User: What surface does this nanobody cover on its target, a TOBE domain-containing protein from Flammeovirga?

Target: MNRFTGIITRIDGQQNIHQLSIQLNDVSFRALIIDHEINPINFSVGDKVGVIFKDSEVFMGKDHIEHISIQNQVSGVIKNIEIGDVLSRVFLETSIGMVSSLISSSSVKRLDFKKGEKACAFIKTNEIILEKI

Starting nanobody: QVQLQESGGGLVQAGGSLRLSCAASRSLSNDYLMNWYRQPPGMQRELVATIIQDRVTWYADSVKGRFTISRDRARNTVYLQMNSLKPEDTGVYYCNAKNDRETGSRGPNYWGQGTQVTVSS

Structure prediction before any mutation:
């Protein structure tokens, strides 16, 4: 589970669907929030929030990808890889902290991920959970 | 292209005050976050203060109550008033403007050259 602290800097949208912008150090994240009638959560610009996403929802690539719909892209350096038979965990050191990704071991091999090399983590806006602090 | 120029750094005794200025080469819209970062000797750069849409401010816990960020739109300048300075406030202070409508690390993201702040005991 990835967990970081950020600052809400912008809220877009109306009624049931909002896209929040969160500053995580020097990186801007987007989170899609769908307000549910039973348990609405109020966020305001300037609020300090926890930013949470599963390591199984983190995609990995060799570099930033401009022509793709995934908005959250964080570049860094591979600090470590824990190789398993089927699944491997990649640890990416970034300006927002250590990002953990759980991907297939065959993908690690095919992409030739190695400790010390640059890589990029990708997280869809709807996979972000915000926690009020 | 936007250029940011910091000024106001220097040597000051503990308990003293400094006012940093960050002049932008042109007007920046409310889509830009204006930030102050600092880099202590041998350490990573850290966010110190943010001003959002000219009205909402945020401060790191280590400086809250001592530092104040403000903006003068007429002069295209952002300030950092630093009071009750401590030796641990020593570092290079950087002004940063980041477009908040762009995602990830690819949006416009401008940095100044930095200004040294040294707080002696």
């Amino acid at each position: 589970m990835n967990r970081f602290t950020g600052i809400i800097t912008r809220i877009d949208g109306q009624q049931n669907i909002h896209q929040l912008s969160i500053q995580l150090n020097d990186v801007s994240f987007r989170a899609l929030i769908i307000d549910h009638e039973i348990n609405p959560i109020n966020f305001s610009v300037g609020d300090k929030v926890g930013v949470i996403f599963k390591d199984s929802e983190v995609f990995m690539g060799k570099d930033h990808i401009e022509h793709i719909s995934i908005q959250n892209q964080v570049s860094g350096v591979i600090k470590n890889i824990e190789i398993g038979d089927v699944l491997s965990r990649v640890f990416l050191e970034t300006s927002i902290g250590m990002v953990s990704s759980l991907i297939s071991s065959s993908s690690v091999k095919r992409l030739d991920f190695k400790k010390g090399e640059k890589a990029c983590a990708f997280i869809k806006t709807n996979e972000i959970i915000l926690e009020k602090i | 292209q936007v250029q940011l120029q910091e000024s106001g750094g220097g040597l000051v005794q503990a308990g003293g005050s400094l006012r940093l200025s960050c002049a932008a080469s042109r007007s920046l819209s409310n889509d830009y976050l204006m930030n102050w970062y600092r880099q202590p000797p041998g350490m990573q750069r850290e966010l110190v203060a943010t001003i959002i849409q000219d009205r909402v401010t945020w401060y790191a816990d280590s400086v809250k109550g001592r530092f104040t960020i403000s903006r003068d739109r007429a002069r295209n300048t952002v300030y950092l008033q630093m009071n009750s300075l401590k030796p641990e406030d020593t570092g290079v202070y950087y002004c940063n403007a980041k477009n908040d409508r762009e995602t990830g690390s690819r949006g416009p993201n401008y940095w100044g050259q930095g200004t040294q702040v040294t707080v002696s005991s």

Reply: It covers strands bearing the target's Ile7, Thr9, Arg10, Gln23, Ser28 and Arg30, plus loop residues including Asp26, Val45 and Gln71. Numbering is sequential along each chain, not an antibody scheme. All structures and outcomes here are computed, not measured.

User: In CDR3, Asp100 hydrogen-bonds to the target's Thr9 and, through its backbone, Arg30, while Arg106 rests on the target's His64. Does D100T/R106S improve binding?

Reply: No, predicted binding is worse, so the start remains the current lead. Thr100 leans on Arg10 without those bonds, and Ser106 hardly reaches His64. Either loss could be responsible.

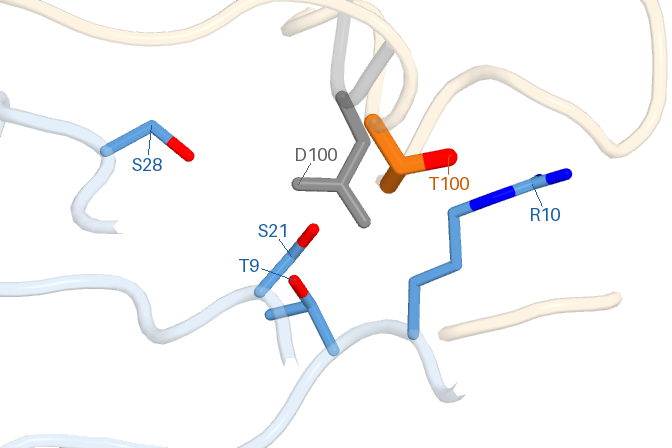
D100T near the target's Thr9 and Arg10, with the old side chain gray, the new one orange and target residues blue. The close-ups each come from a single predicted structure, whose polar contacts are dashed; only those that persist from model to model count as bonds in the text.

User: Gln53 in CDR2 has no steady contact, and Lys98 in CDR3 hydrogen-bonds to the target's Asp26 backbone. Would Q53G/K98L damage the interface?

Reply: No, it likely benefits binding, and both edits enter the current lead. Gly53 has no steady contact either, but Leu98 lies against the target's Gln23 and Asp26, and the binder's Asn109 takes over the backbone bond. That may outweigh the links lost from the binder's Asp31 and Thr50, though neither edit is tested alone.

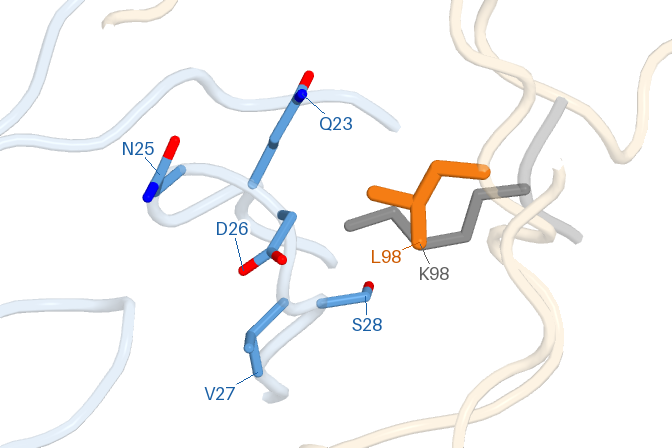
K98L beside the target's Gln23 and Asp26.

User: In CDR3, Arg101 lies against the target's Arg10 despite their like charges, and Asn109 holds the target's Asp26 backbone. Does R101E/N109L lose or gain affinity?

Reply: It loses much of its predicted affinity, with no reliable binding arrangement. Glutamate looks suited to Arg10, but may lose arginine's stacking contact, while leucine's side chain cannot hydrogen-bond. The blame cannot be divided.

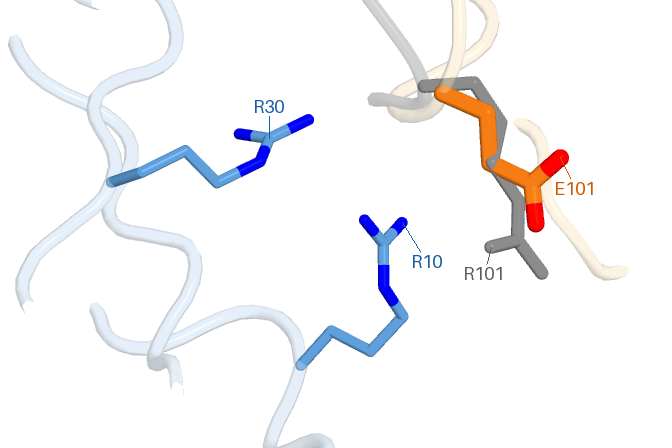
R101E, overlaid on the earlier pose, near the target's Arg10 and Arg30.

User: The binder's Asp100 now forms a salt bridge with the target's Arg10, hydrogen bonds with Thr9 and Ser28, and backbone bonds with Arg10 and Arg30. What would D100T alone do?

Reply: Binding would probably weaken sharply, and the binder's position becomes uncertain. Threonine has no charge to offer Arg10, which suggests the carboxylate anchors this loop.

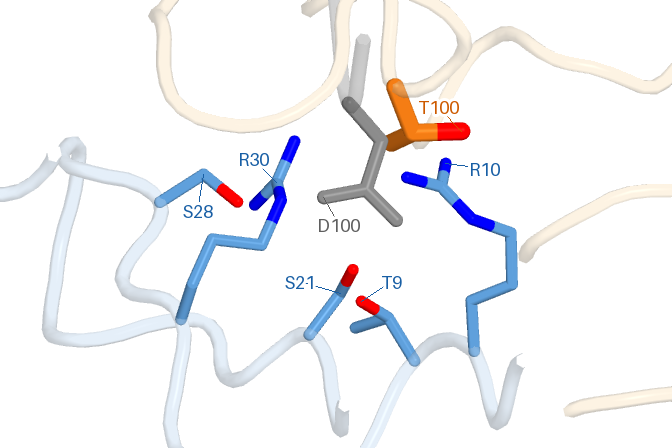
D100T, overlaid on the earlier pose, among the target's Thr9, Arg10 and Ser28.

User: The binder's Leu98 touches the target's Gln23 and Asp26, and its Arg101 touches Arg10. Does L98Q/R101Y improve binding?

Reply: No, predicted binding is far worse, and no dependable complex emerges. Glutamine may replace leucine's nonpolar contact poorly, or tyrosine's rigid ring may not fit beside Arg10.

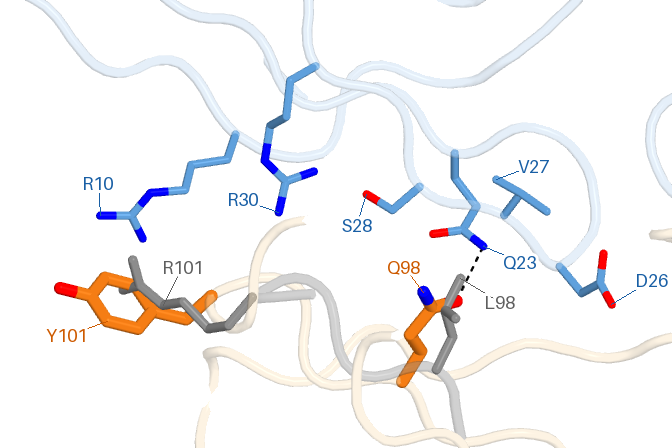
L98Q/R101Y with the target's Arg10, Gln23 and Asp26.

User: Leu33 in CDR1 sits against the target's Thr9 and Gln23, with the binder's Arg101 still on Arg10. Would L33A/R101K damage the interface?

Reply: Yes, binding likely suffers. Lys101 keeps the Arg10 contact and bonds to Arg30 through its backbone, whereas Ala33 only grazes its partners. The smaller side chain at 33 is a plausible cause, though not isolated.

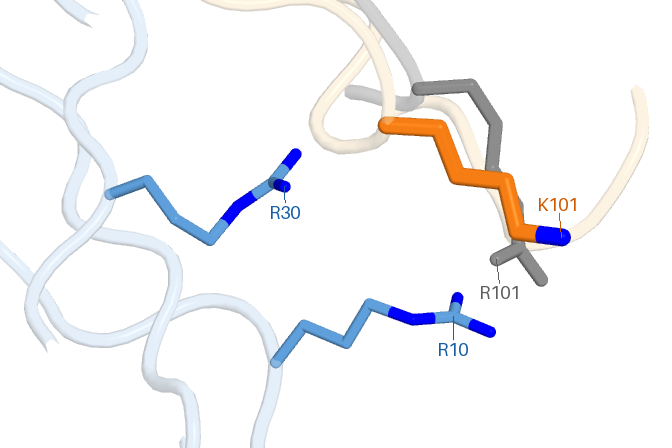
R101K beside the target's Arg10 and Arg30.

User: Trp58 in CDR2 covers the target's Ile7. Does W58L lose or gain affinity against the current lead?

Reply: It loses heavily in the prediction. Leu58 still touches Ile7 and also meets the target's Gly46, but the salt bridge from the binder's Asp61 to the target's Lys48 disappears. The broad ring probably covers this patch better than leucine can.

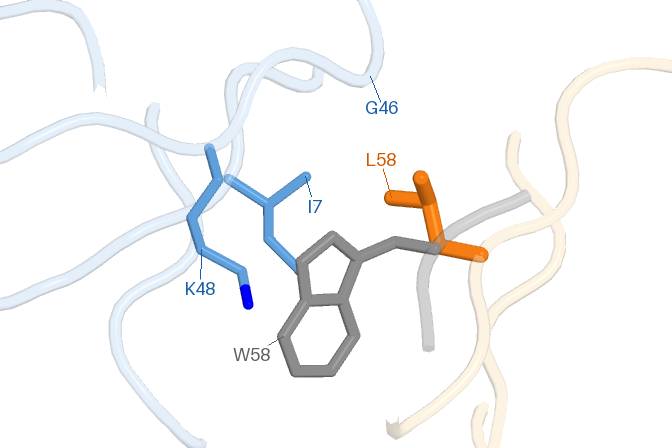
W58L near the target's Ile7, Gly46 and Lys48.

User: In CDR3, Gly104 pairs backbone to backbone with the target's Ser28, and Leu98 lies on the target's Gln23 and Asp26. Suppose L98K/G104S were introduced?

Reply: Binding would probably weaken greatly. Lys98 hydrogen-bonds to Gln23 and the Asp26 backbone, but Ser104 loses the Ser28 pairing, and the binder's Thr103 leaves the target's Arg30 and Gln71. The loop may need glycine's backbone freedom, although restoring lysine could also contribute.

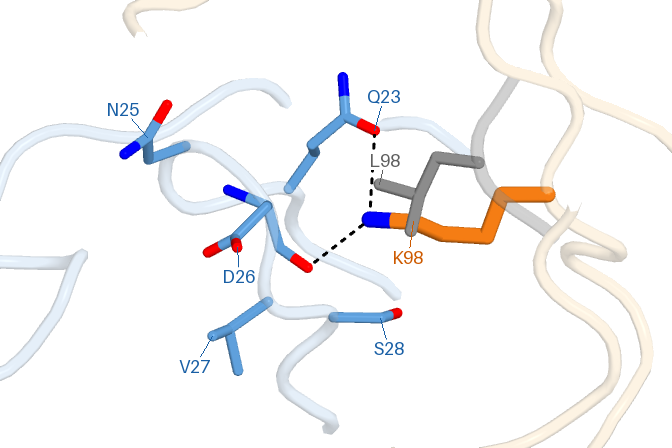
L98K beside the target's Gln23 and Asp26.

User: Does L33Q improve on the binder's Leu33, with its contacts to the target's Thr9 and Gln23?

Reply: No, predicted binding is far worse. Gln33 hydrogen-bonds to the Thr9 backbone, but the binder shifts, its Asn35 losing Gln23 and its Tyr37 losing the target's Asn25. Leucine's nonpolar fit seems to keep those neighbours in place.

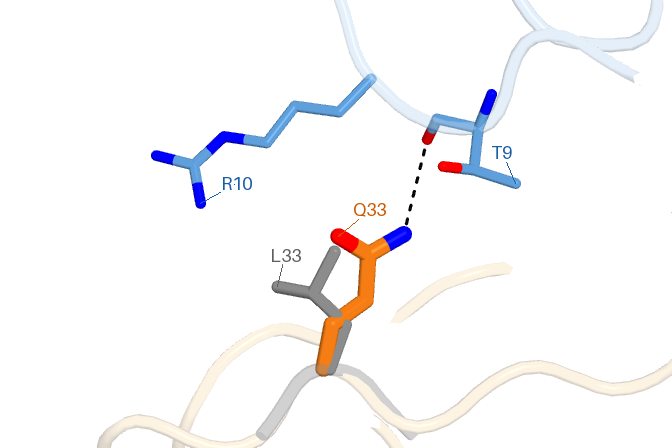
L33Q near the target's Thr9 and Arg10, with the old binder overlaid on the new pose.

User: Would L33F/G104A damage the interface, where the binder's Leu33 meets the target's Thr9 and Gln23 and its Gly104 pairs with Ser28?

Reply: Yes, binding likely suffers badly, and the model finds no convincing placement. Phenylalanine may be too bulky, or even a methyl at 104 may disturb the backbone pairing.

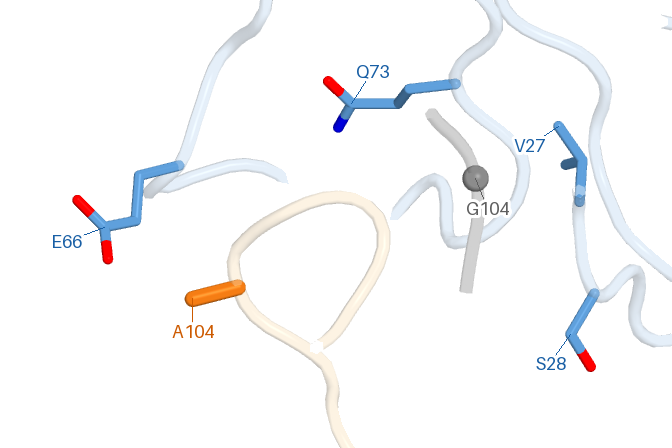
G104A, overlaid on the earlier pose, near the target's Val27, Ser28 and Gln73.

User: Ile52 in CDR2 nestles against the target's Thr9 and Val45. Does I52V lose or gain affinity?

Reply: It loses a great deal of predicted affinity, with no trustworthy pose. Valine is just one carbon smaller, so this nonpolar contact apparently depends on isoleucine's reach.

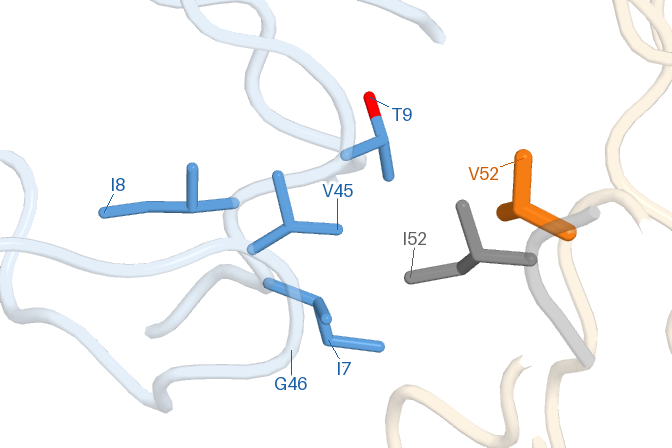
I52V, overlaid on the earlier pose, near the target's Thr9 and Val45.

User: Glu102 in CDR3 only brushes the target's Ser28 and Arg30. What would I52N/E102R do, also replacing the isoleucine on Thr9 and Val45?

Reply: Binding would probably weaken severely, again without a reliable pose. Given the valine result, losing isoleucine could suffice, though a positive charge near Arg30 may add to the harm.

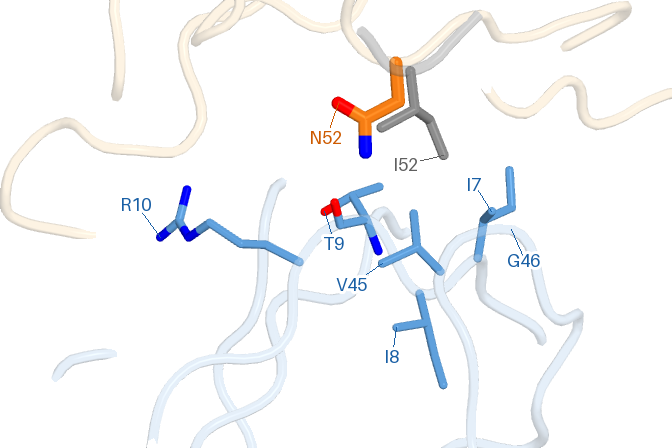
I52N, overlaid on the earlier pose, near the target's Thr9 and Val45.

User: Thr103 in CDR3 touches the target's Arg30 and Gln71 and hydrogen-bonds to the Gln71 backbone. Does T103N improve binding?

Reply: No, predicted binding is worse. Asn103 scarcely reaches Gln71, and although new backbone bonds form nearby, the binder's Gly104 loses the target's Ser28. The longer, polar side chain seems to unseat the loop.

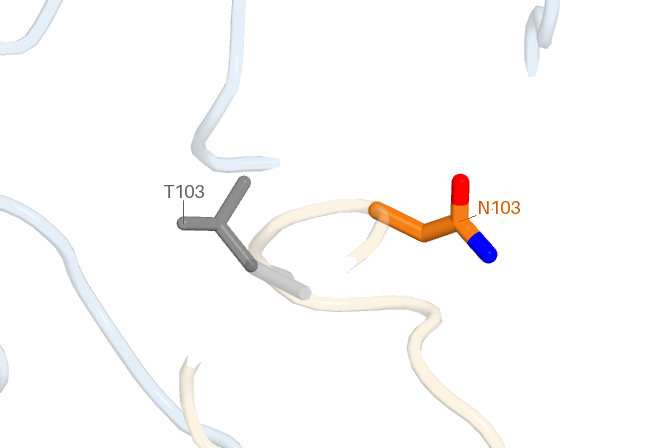
T103N, with the old binder overlaid on the new pose and no target residue close enough to draw.

User: Asn35 in CDR1 hydrogen-bonds to the target's Gln23. Would N35I damage the interface?

Reply: Yes, binding likely suffers. Ile35 touches Gln23 without bonding to it, and the binder's Leu98 loses its contact there. A new bond from the binder's Thr50 evidently fails to compensate, so a small polar partner seems preferable.

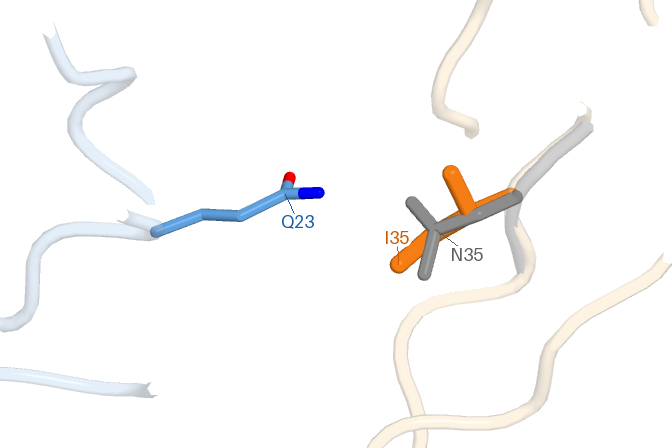
N35I beside the target's Gln23.

User: Does D100A, at the binder's aspartate linking the target's Thr9, Arg10, Ser28 and Arg30, lose or gain affinity?

Reply: It loses a great deal in the prediction, and no credible complex forms. Alanine offers neither charge nor side-chain hydrogen bonds. Together with the threonine result, this points to the carboxylate.

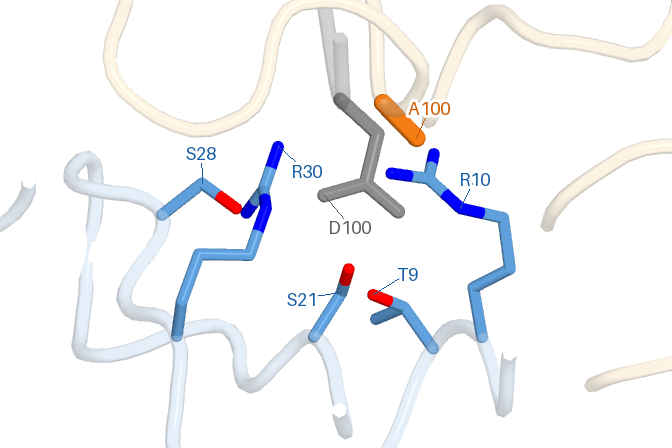
D100A, overlaid on the earlier pose, among the target's Thr9, Arg10 and Ser28.

User: The binder's Asn35 bonds to the target's Gln23, and its Gly104 to Ser28. Suppose N35H/G104L were introduced?

Reply: Binding would probably weaken drastically, leaving the pose unresolved. Both residues grow, so either could crowd the interface. Each variant replacing Gly104 fares badly, but always alongside another edit.

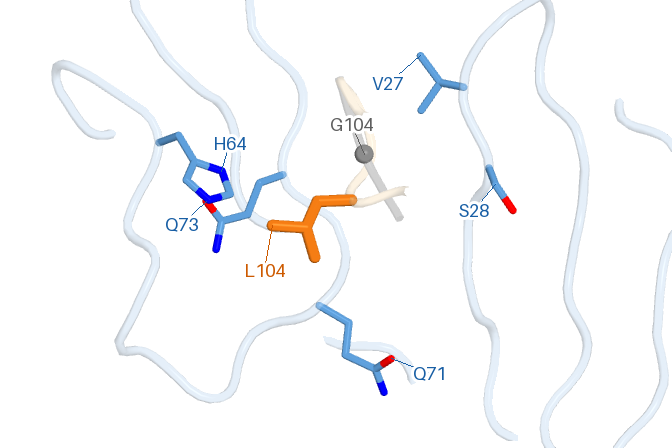
G104L, overlaid on the earlier pose, near the target's Ser28, Gln71 and Gln73.

User: Does T103A improve binding, given that the binder's Thr103 touches the target's Arg30 and Gln71 and bonds to the latter's backbone?

Reply: Yes, predicted binding improves, and the edit joins the current lead. Ala103 keeps both contacts without the hydrogen bond, and the binder's Arg101 gains a backbone bond to Arg30. Considering the asparagine result, a compact fit seems to matter more than polarity.

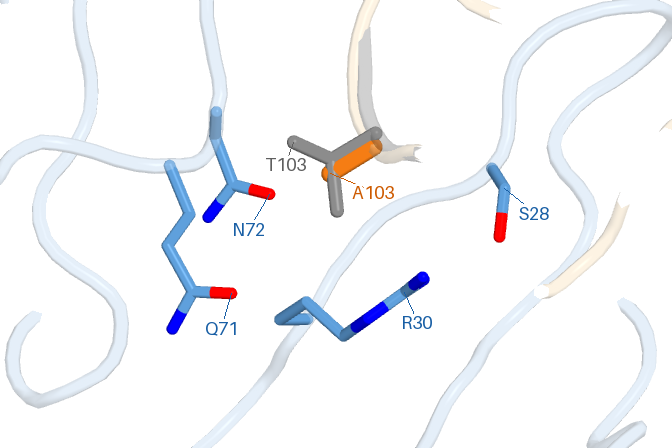
T103A beside the target's Arg30 and Gln71.

User: The binder's Asn109 hydrogen-bonds to the target's Asp26 backbone. Would N109K damage the interface?

Reply: No, it likely benefits binding, and it is carried forward. Lys109 keeps that bond and adds a salt bridge to Asp26. The charge pairing probably outweighs the lost bond between the binder's Asp100 and the target's Ser28.

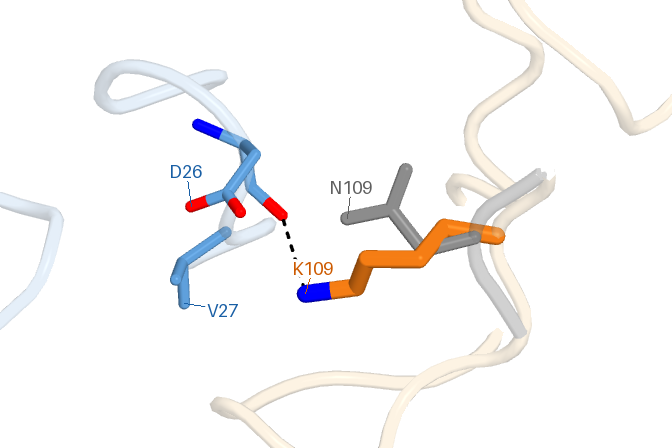
N109K beside the target's Asp26 and Val27.

User: Which design is best overall?

Reply: The one carrying Q53G/K98L/T103A/N109K, which is predicted to bind far better than the start, with a confidently modelled interface.

Final nanobody: QVQLQESGGGLVQAGGSLRLSCAASRSLSNDYLMNWYRQPPGMQRELVATIIGDRVTWYADSVKGRFTISRDRARNTVYLQMNSLKPEDTGVYYCNALNDREAGSRGPKYWGQGTQVTVSS

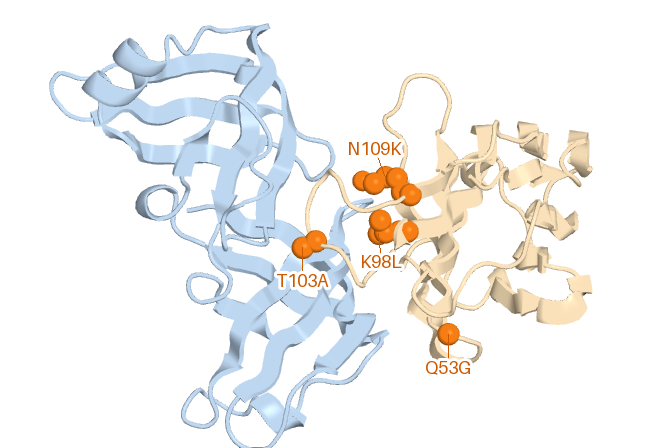
The final complex, with the target pale blue, the binder pale orange and side chains differing from the start as orange spheres.

User: What does this target want from a binder?

Reply: The predictions favor nonpolar cover over the target's Ile7, Thr9 and Val45, supplied by the binder's Leu33, Ile52 and Trp58. They also favor opposite charges, with the binder's Asp100 facing Arg10 and its Lys109 facing Asp26. The target's Gln23 suits a small hydrogen-bonding partner at binder position 35, and Arg30 and Gln71 suit a compact alanine at 103. Leu98, Arg101 and Gly104 look worth keeping in the binder, though none is changed alone.

They argue against removing the charge at 100, shrinking 52 or 58, making 33 polar or 35 nonpolar, and putting asparagine at 103. Here, an added hydrogen bond seems not to pay when it displaces a close fit.